# Designing a minibinder for Aspergillus Pdp3-interacting factor 1

Target sequence: MPQSSPQMEGGHHYLNGSPRVIFFTDFDGTVTLQDCNDYLVDNFGFGAEKRRMLELEVLNGTLAFRDAFQAMLDSVRLPFNECLRIVQESIQLDPGFVNFYLWAKEKSIPIVILSSGMTPMIEALLFSLFAGKPSNIYVNANNIAPHNGKHINMVGGWQIKYRDDRQVGQ

Starting binder: MRRRIKVFITPGEDGEDPFFIFLVSGSSSDDAETFEEFEEIVEEILSEKGSDSDVVDISEDELIEIAEEELS

The predicted pose of the binder on its target:
Amino acid sequence: MPQSSPQMEGGHHYLNGSPRVIFFTDFDGTVTLQDCNDYLVDNFGFGAEKRRMLELEVLNGTLAFRDAFQAMLDSVRLPFNECLRIVQESIQLDPGFVNFYLWAKEKSIPIVILSSGMTPMIEALLFSLFAGKPSNIYVNANNIAPHNGKHINMVGGWQIKYRDDRQVGQ
Amino acid sequence: MRRRIKVFITPGEDGEDPFFIFLVSGSSSDDAETFEEFEEIVEEILSEKGSDSDVVDISEDELIEIAEEELS
């Protein structure tokens, strides 16, 4: 009987080497200088004013974070591949993170990105920013799914898919 | 605004070295998912290893010092 691997359910394959040190970090504003989701929403979605309003409602407890974030991302109707191109052109690495990454890589320290964002976007950014796949960085974030029966690279064709499905699929 | 940094320190078991997890978060409006959710993920990982941990808030300078000391 094929077993769903513990790595798939937990996604913790960075533990397989029995590292003595693991570094967990968020992505936007820590690895990068800008927030890629804010950038898209502010410039290609319903804009910064509405985004900040929804953020205040989340802070005040009158709106669940996932509902707010879904609404923000749904307002970005550009095809997903255009969103990727835009963030790859516009988002910059924190120079301090570059130095930290090189140090961690030399020491074989895993860096795990924890993010409410979208794994395909984060991975595309990492690939662009490091000019290749960074070998000791792992991403633990959400996914994307087709929206309204469309392909993700069509207008209005993508939506965030929260990692609850990964936790449920244990 | 300062980054929040916590280190999770688990003792080594049966002669194994201590295990260190550093959790770092910057401030950003799109990080509305709270630091607490990230803490829960780390705690779940530690629970799967069957380890209790000490949790300490630290500075960026302390993070570098601890990590370099452990790996020296």
């Amino acid at each position: 009987m094929p077993q769903s691997s513990p790595q798939m359910e937990g996604g913790h394959h960075y533990l397989n080497g029995s590292p003595r040190v693991i570094f967990f970090t968020d992505f936007d504003g820590t690895v990068t200088l800008q927030d890629c989701n804010d950038y898209l929403v502010d410039n290609f979605g319903f804009g910064a004013e509405k985004r900040r309003m929804l953020e205040l409602e989340v802070l005040n407890g009158t709106l669940a974070f996932r509902d707010a974030f879904q609404a923000m991302l749904d307002s970005v109707r550009l095809p997903f591949n255009e969103c990727l191109r835009i963030v790859q052109e516009s988002i910059q690495l924190d120079p301090g993170f570059v130095n930290f990454y090189l140090w961690a890589k030399e020491k074989s320290i895993p860096i795990v990105i924890l993010s409410s964002g979208m794994t395909p976007m984060i991975e595309a950014l990492l690939f662009s920013l490091f000019a290749g796949k960074p070998s000791n960085i792992y991403v633990n974030a959400n996914n994307i799914a087709p929206h309204n029966g469309k392909h993700i690279n069509m207008v209005g064709g993508w939506q965030i898919k929260y990692r609850d499905d990964r936790q449920v699929g244990q | 605004m300062r980054r929040r940094i916590k280190v999770f320190i688990t003792p080594g078991e049966d002669g194994e070295d201590p295990f260190f997890i550093f959790l770092v978060s910057g401030s950003s409006s799109d990080d509305a998912e709270t630091f607490e959710e990230f803490e829960e993920i780390v705690e779940e990982i530690l629970s799967e290893k069957g380890s209790d941990s000490d949790v300490v808030d630290i500075s960026e300078d302390e993070l570098i010092e601890i990590a370099e000391e452990e790996l020296s």

Every structure and binding outcome here is a computational prediction, not a measurement.

## Step 1: F22Y

Binder F22, in strand 2, packs against target V21 and F23 and forms backbone hydrogen bonds with target I22 and F24. What does adding a hydroxyl do?

Prediction: The change is deleterious, and the starting binder remains the working design. No reliable bound arrangement emerges, perhaps because the hydroxyl suits these hydrophobic neighbors poorly.

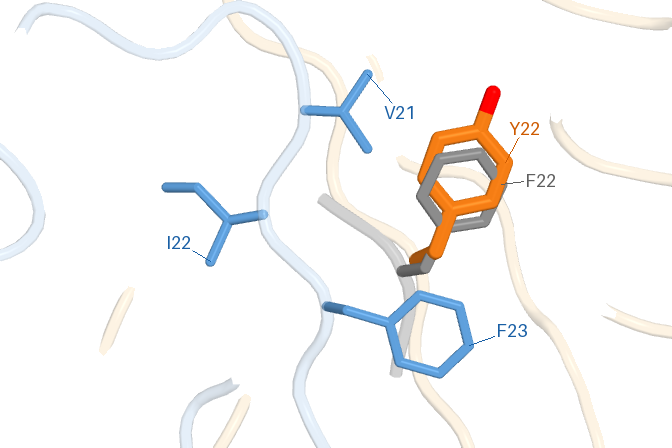
F22Y near target V21, I22 and F23, with the old side chain gray, the new one orange and target residues blue. Only one of the repeated predictions is pictured each time, with dashes for its possible hydrogen bonds; the text follows the consensus of the predictions, so the two can differ.

## Step 2: I45Y

In helix 1, binder I45 touches target H12, L15 and F24. How does tyrosine fare here?

Prediction: It is expected to hurt and is dropped. The binder cannot be placed with confidence; the ring may be too bulky or too polar.

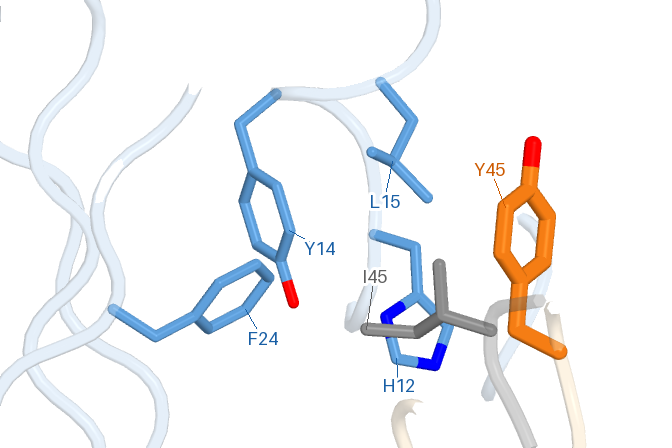
I45Y beside target H12, Y14, L15 and F24.

## Step 3: F38M

Binder F38, also in helix 1, rests on target L114. What follows from a switch to methionine?

Prediction: Predicted binding is stronger, and M38 joins the working design. It touches target F24 and T25 as well as L114, and its flexible chain may fit more comfortably than a rigid ring.

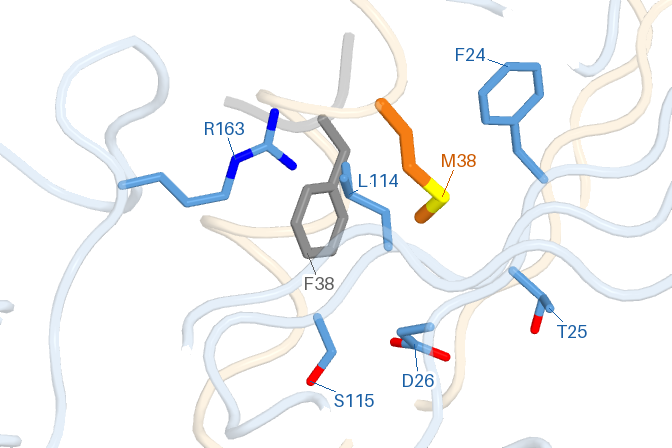
F38M with target F24, T25 and L114.

## Step 4: V24I

The backbone of binder V24, in strand 2, hydrogen-bonds to target F24, T25 and D26. Does an extra carbon matter?

Prediction: The change is beneficial and is kept. I24 gives up the T25 hydrogen bond, retains the others and packs against target F23 and T25. It probably buries more hydrophobic surface while preserving the branched shape that strands favor.

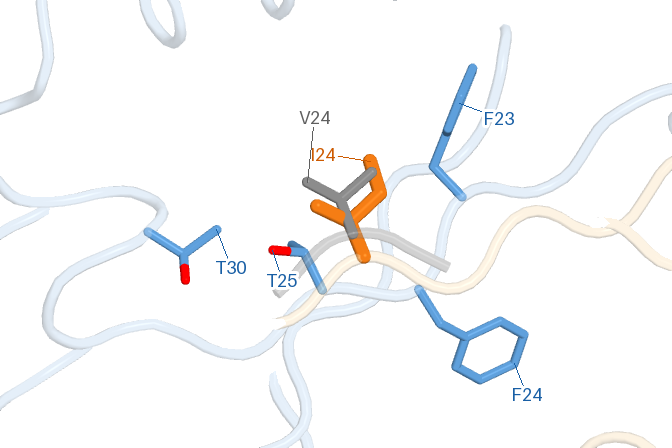
V24I among target F23, F24, T25 and T30.

## Step 5: F20L

Binder F20, in strand 2, pairs its backbone with target R20 and I22, and its ring touches target V21. What happens with leucine?

Prediction: The binder is less likely to bind, by the model, so F20 stays. L20 keeps the pairing but loses V21, and helix 1 sheds some target contacts. Those losses may matter in this sequence background.

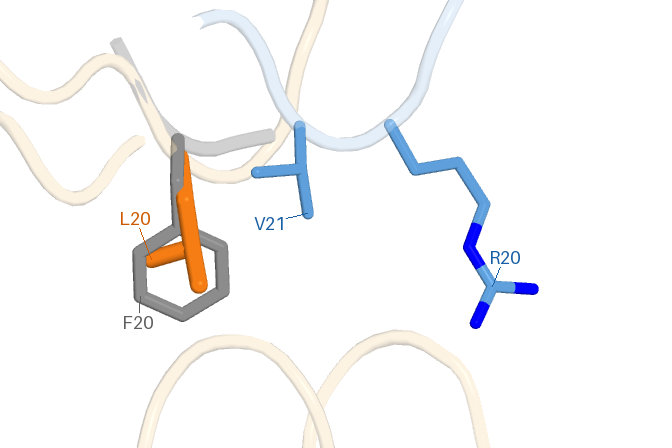
F20L next to target R20 and V21.

## Step 6: L63A

From helix 2, binder L63 leans on target F23. What is the effect of alanine?

Prediction: The change is predicted to destabilize the complex greatly and is rejected. A63 only grazes F23, suggesting that a longer hydrophobic side chain is needed to cover that ring.

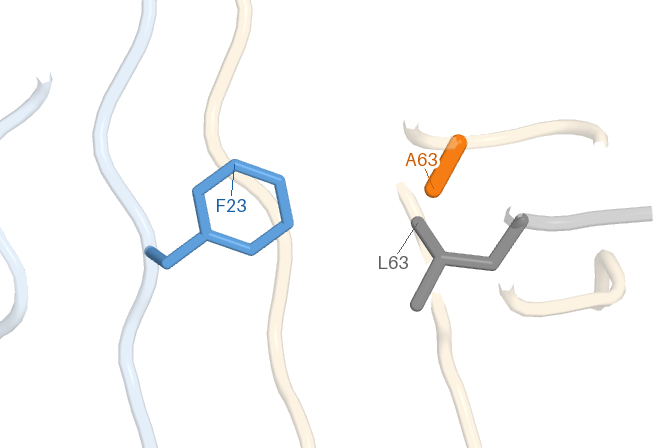
L63A facing target F23.

## Step 7: F20L, L23I, S51L and S53A

In strand 2, binder F20 touches target V21 and binder L23 touches target F24. The binder's loop residues S51 and S53 make no lasting target contact. How does the combination fare?

Prediction: It is expected to help, and all four changes are carried forward. L20 keeps only its backbone pairing, I23 just brushes F24, and the loop residues still lack contacts. Elsewhere, binder I64 and E68 gain interactions with target W103, though binder L71 loses its own. Since F20L alone is predicted to hurt, its companions presumably compensate, but none can be singled out.

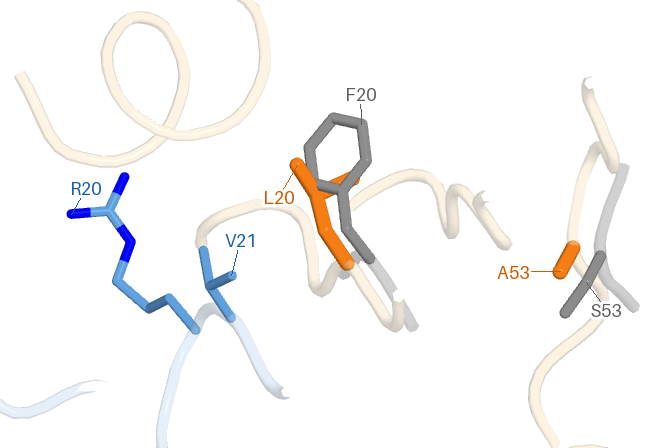
F20L and S53A, with target R20 and V21.

## Step 8: I58V

Binder I58 lies in a loop with no steady hold on the target. Does shortening it matter?

Prediction: The change is neutral and is not adopted. V58 also lacks target contacts, which probably explains the tolerance.

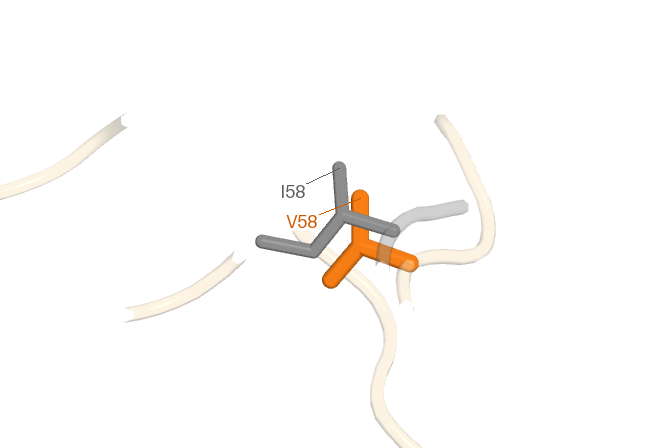
I58V, with no target residue near enough to draw.

## Step 9: I45N

Binder I45 now nestles against target H12, Y14, L15 and F24. What does asparagine do there?

Prediction: Predicted binding is weaker, so I45 remains. N45 leaves that patch for target V168, and binder D17 loses its salt bridge to target R20. Together with I45Y, this suggests that the patch prefers a medium-sized, nonpolar partner.

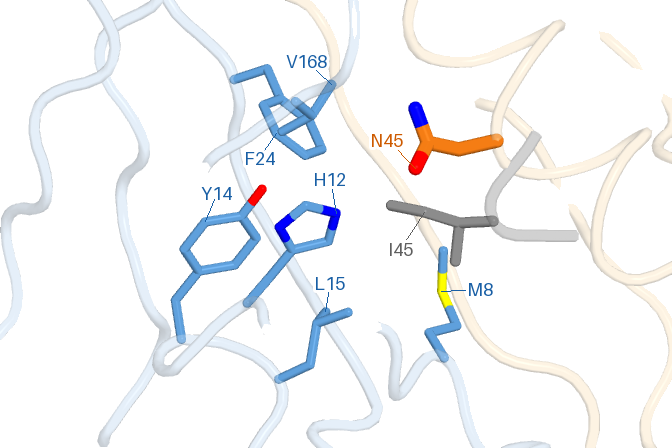
I45N with target H12, Y14, L15, F24 and V168.

## Step 10: L20V

Binder L20 meets target R20 and I22 through backbone hydrogen bonds. How does valine compare?

Prediction: Valine is neutral, and the working design keeps leucine. The same bonds form, so with the ring already gone, side-chain length seems to matter little.

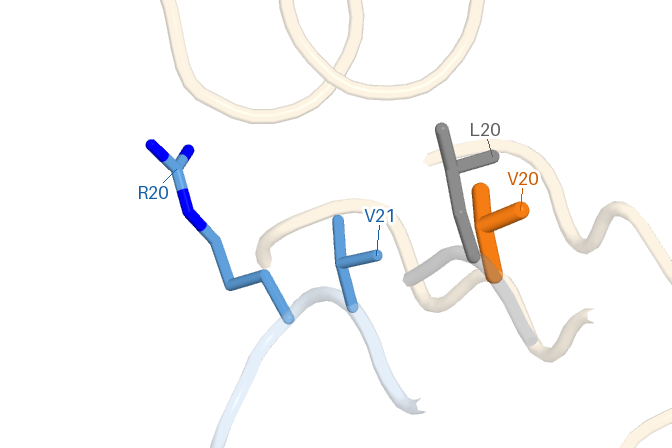
L20V alongside target R20 and V21.

## Step 11: F19I, I23Y, D31N and E48F

In strand 2, binder F19 packs against target P19, R20 and I22, while binder I23 skims target F24. In helix 1, binder D31 sits near the similarly negative target D26, and binder E48 grazes target H12. What do these changes do together?

Prediction: They are strongly deleterious and are discarded. The binder docks differently: I19 loses P19, Y23 packs against target F24 and hydrogen-bonds to target D26, and N31 and F48 have no stable contacts. The altered docking may outweigh the new bond and the relief of charge repulsion, but no single change can be blamed.

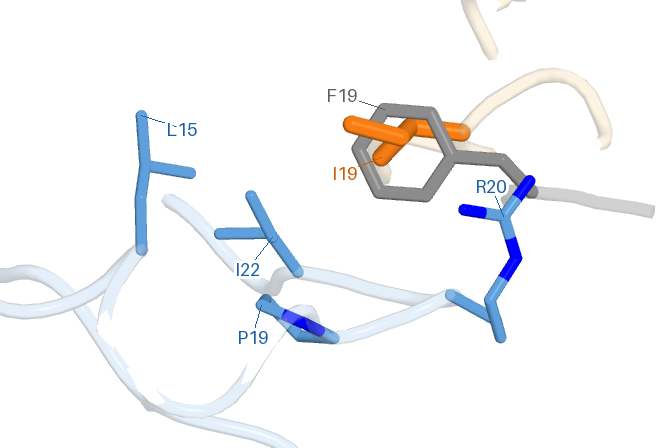
F19I near target L15, P19, R20 and I22.

## Step 12: S27E

Binder S27, in a loop, has no persistent target contact. What does a negative charge do here?

Prediction: Predicted binding is about the same, and S27 stays. E27 finds no partner either. The salt bridge between binder D17 and target R20 disappears at little apparent cost.

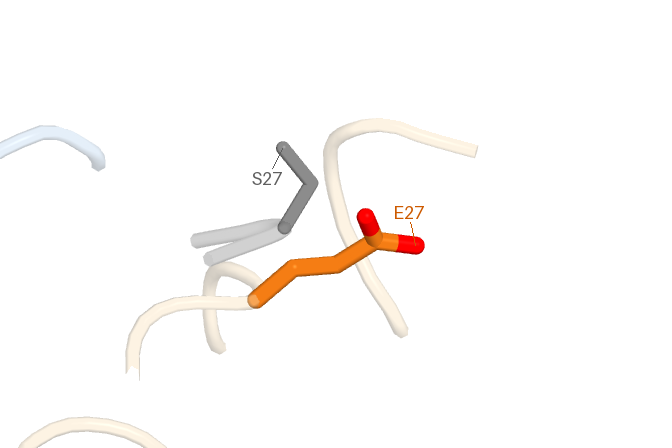
S27E, with the old binder overlaid on the new pose and no target residue within drawing range.

## Step 13: F8Y

Binder F8, in strand 1, does not steadily touch the target. What comes of a hydroxyl on this ring?

Prediction: The change is neutral and is left out. Y8 likewise stays off the interface, which may be why it is tolerated where Y22 is not.

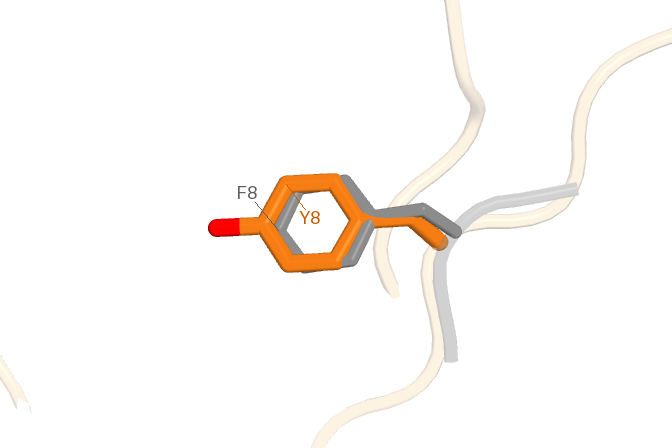
F8Y, with no target residue close enough to show.

## Step 14: I21T, E48A, E68W and L71F

Binder I21 packs against target F24, and binder E48 brushes target H12. In helix 2, binder E68 touches and hydrogen-bonds to target W103, while binder L71 meets target V21 and I109. How does this set perform?

Prediction: The binder is far less likely to bind, by the model, and the set is dropped. The pose shifts. T21 adds target I22 and F71 adds target W103 and K107, but A48 and W68 have no lasting contacts, and binder I64 loses W103. Bulkier residues may displace helix 2, though no change is tested alone.

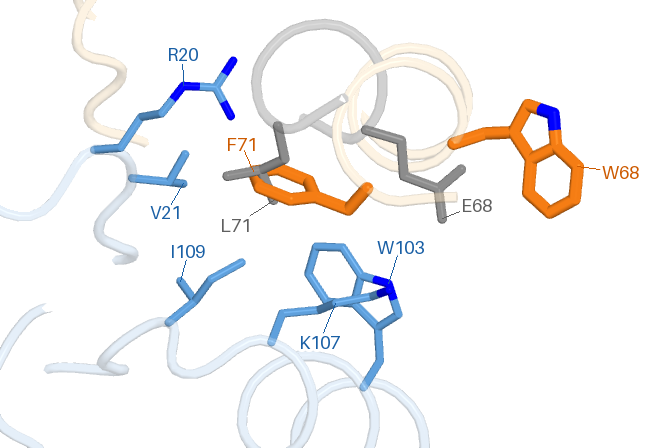
L71F and E68W near target V21, W103, K107 and I109, with the old binder overlaid on the new pose.

## Step 15: I23V, I24V, M38F and L51E

Binder I23 grazes target F24, binder I24 now touches target F23 and F100, and binder M38 contacts target F24, T25 and L114. Binder L51 has no steady contact. What is the joint effect?

Prediction: The changes are expected to hurt badly and are not kept. V24 trades F23 and F100 for target T25, while V23, F38 and E51 have the same contacts as their predecessors. Reversing two earlier gains plausibly contributes, although the contacts do not explain a preference for methionine at 38.

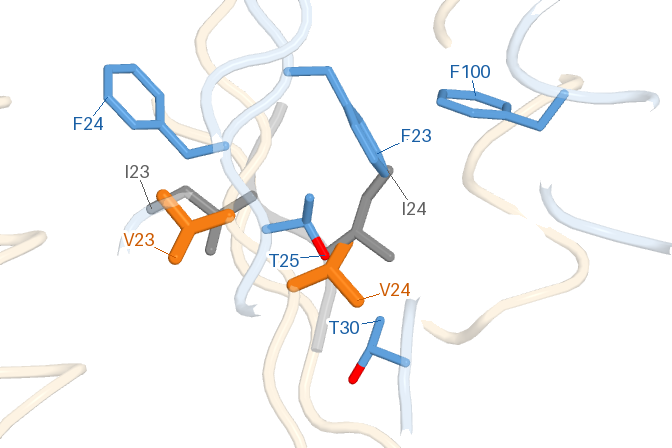
I24V and I23V with target F23, F24, T25 and F100.

## The resulting design

The best design is that of step 7, carrying F20L, L23I, V24I, F38M, S51L and S53A. Its predicted binding is far stronger than the starting binder's.

Final binder: MRRRIKVFITPGEDGEDPFLIFIISGSSSDDAETFEEMEEIVEEILSEKGLDADVVDISEDELIEIAEEELS

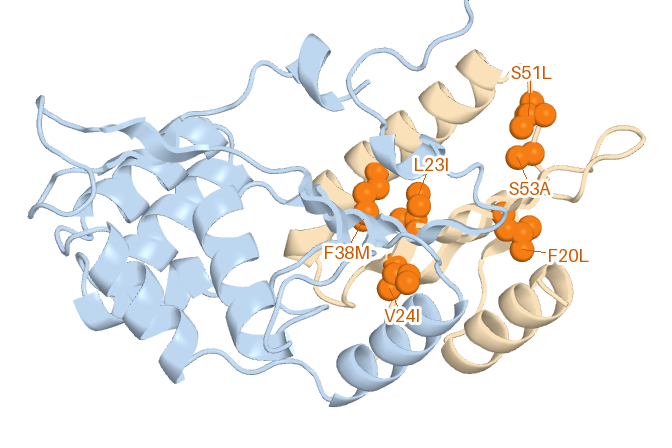
The final complex, with the target pale blue, the binder pale orange and changed side chains as orange spheres.

## What this target wants

The predictions favor a binder strand whose backbone, at positions 20, 22 and 24, pairs with target R20, I22, F24 and D26, flanked by hydrophobic packing. Along that strand, they prefer binder F22 against target V21 and F23, and binder I24 against target F23 and F100.

From the helices, they favor binder M38 by target F24 and L114, binder I45 on the patch around target L15, and binder L63 over target F23. Binder positions 8, 27 and 58 tolerate the changes tried.

They disfavor tyrosine at binder positions 22 and 45, asparagine at 45 and alanine at 63, as well as the combinations that move the binder from its pose, even when those create new contacts.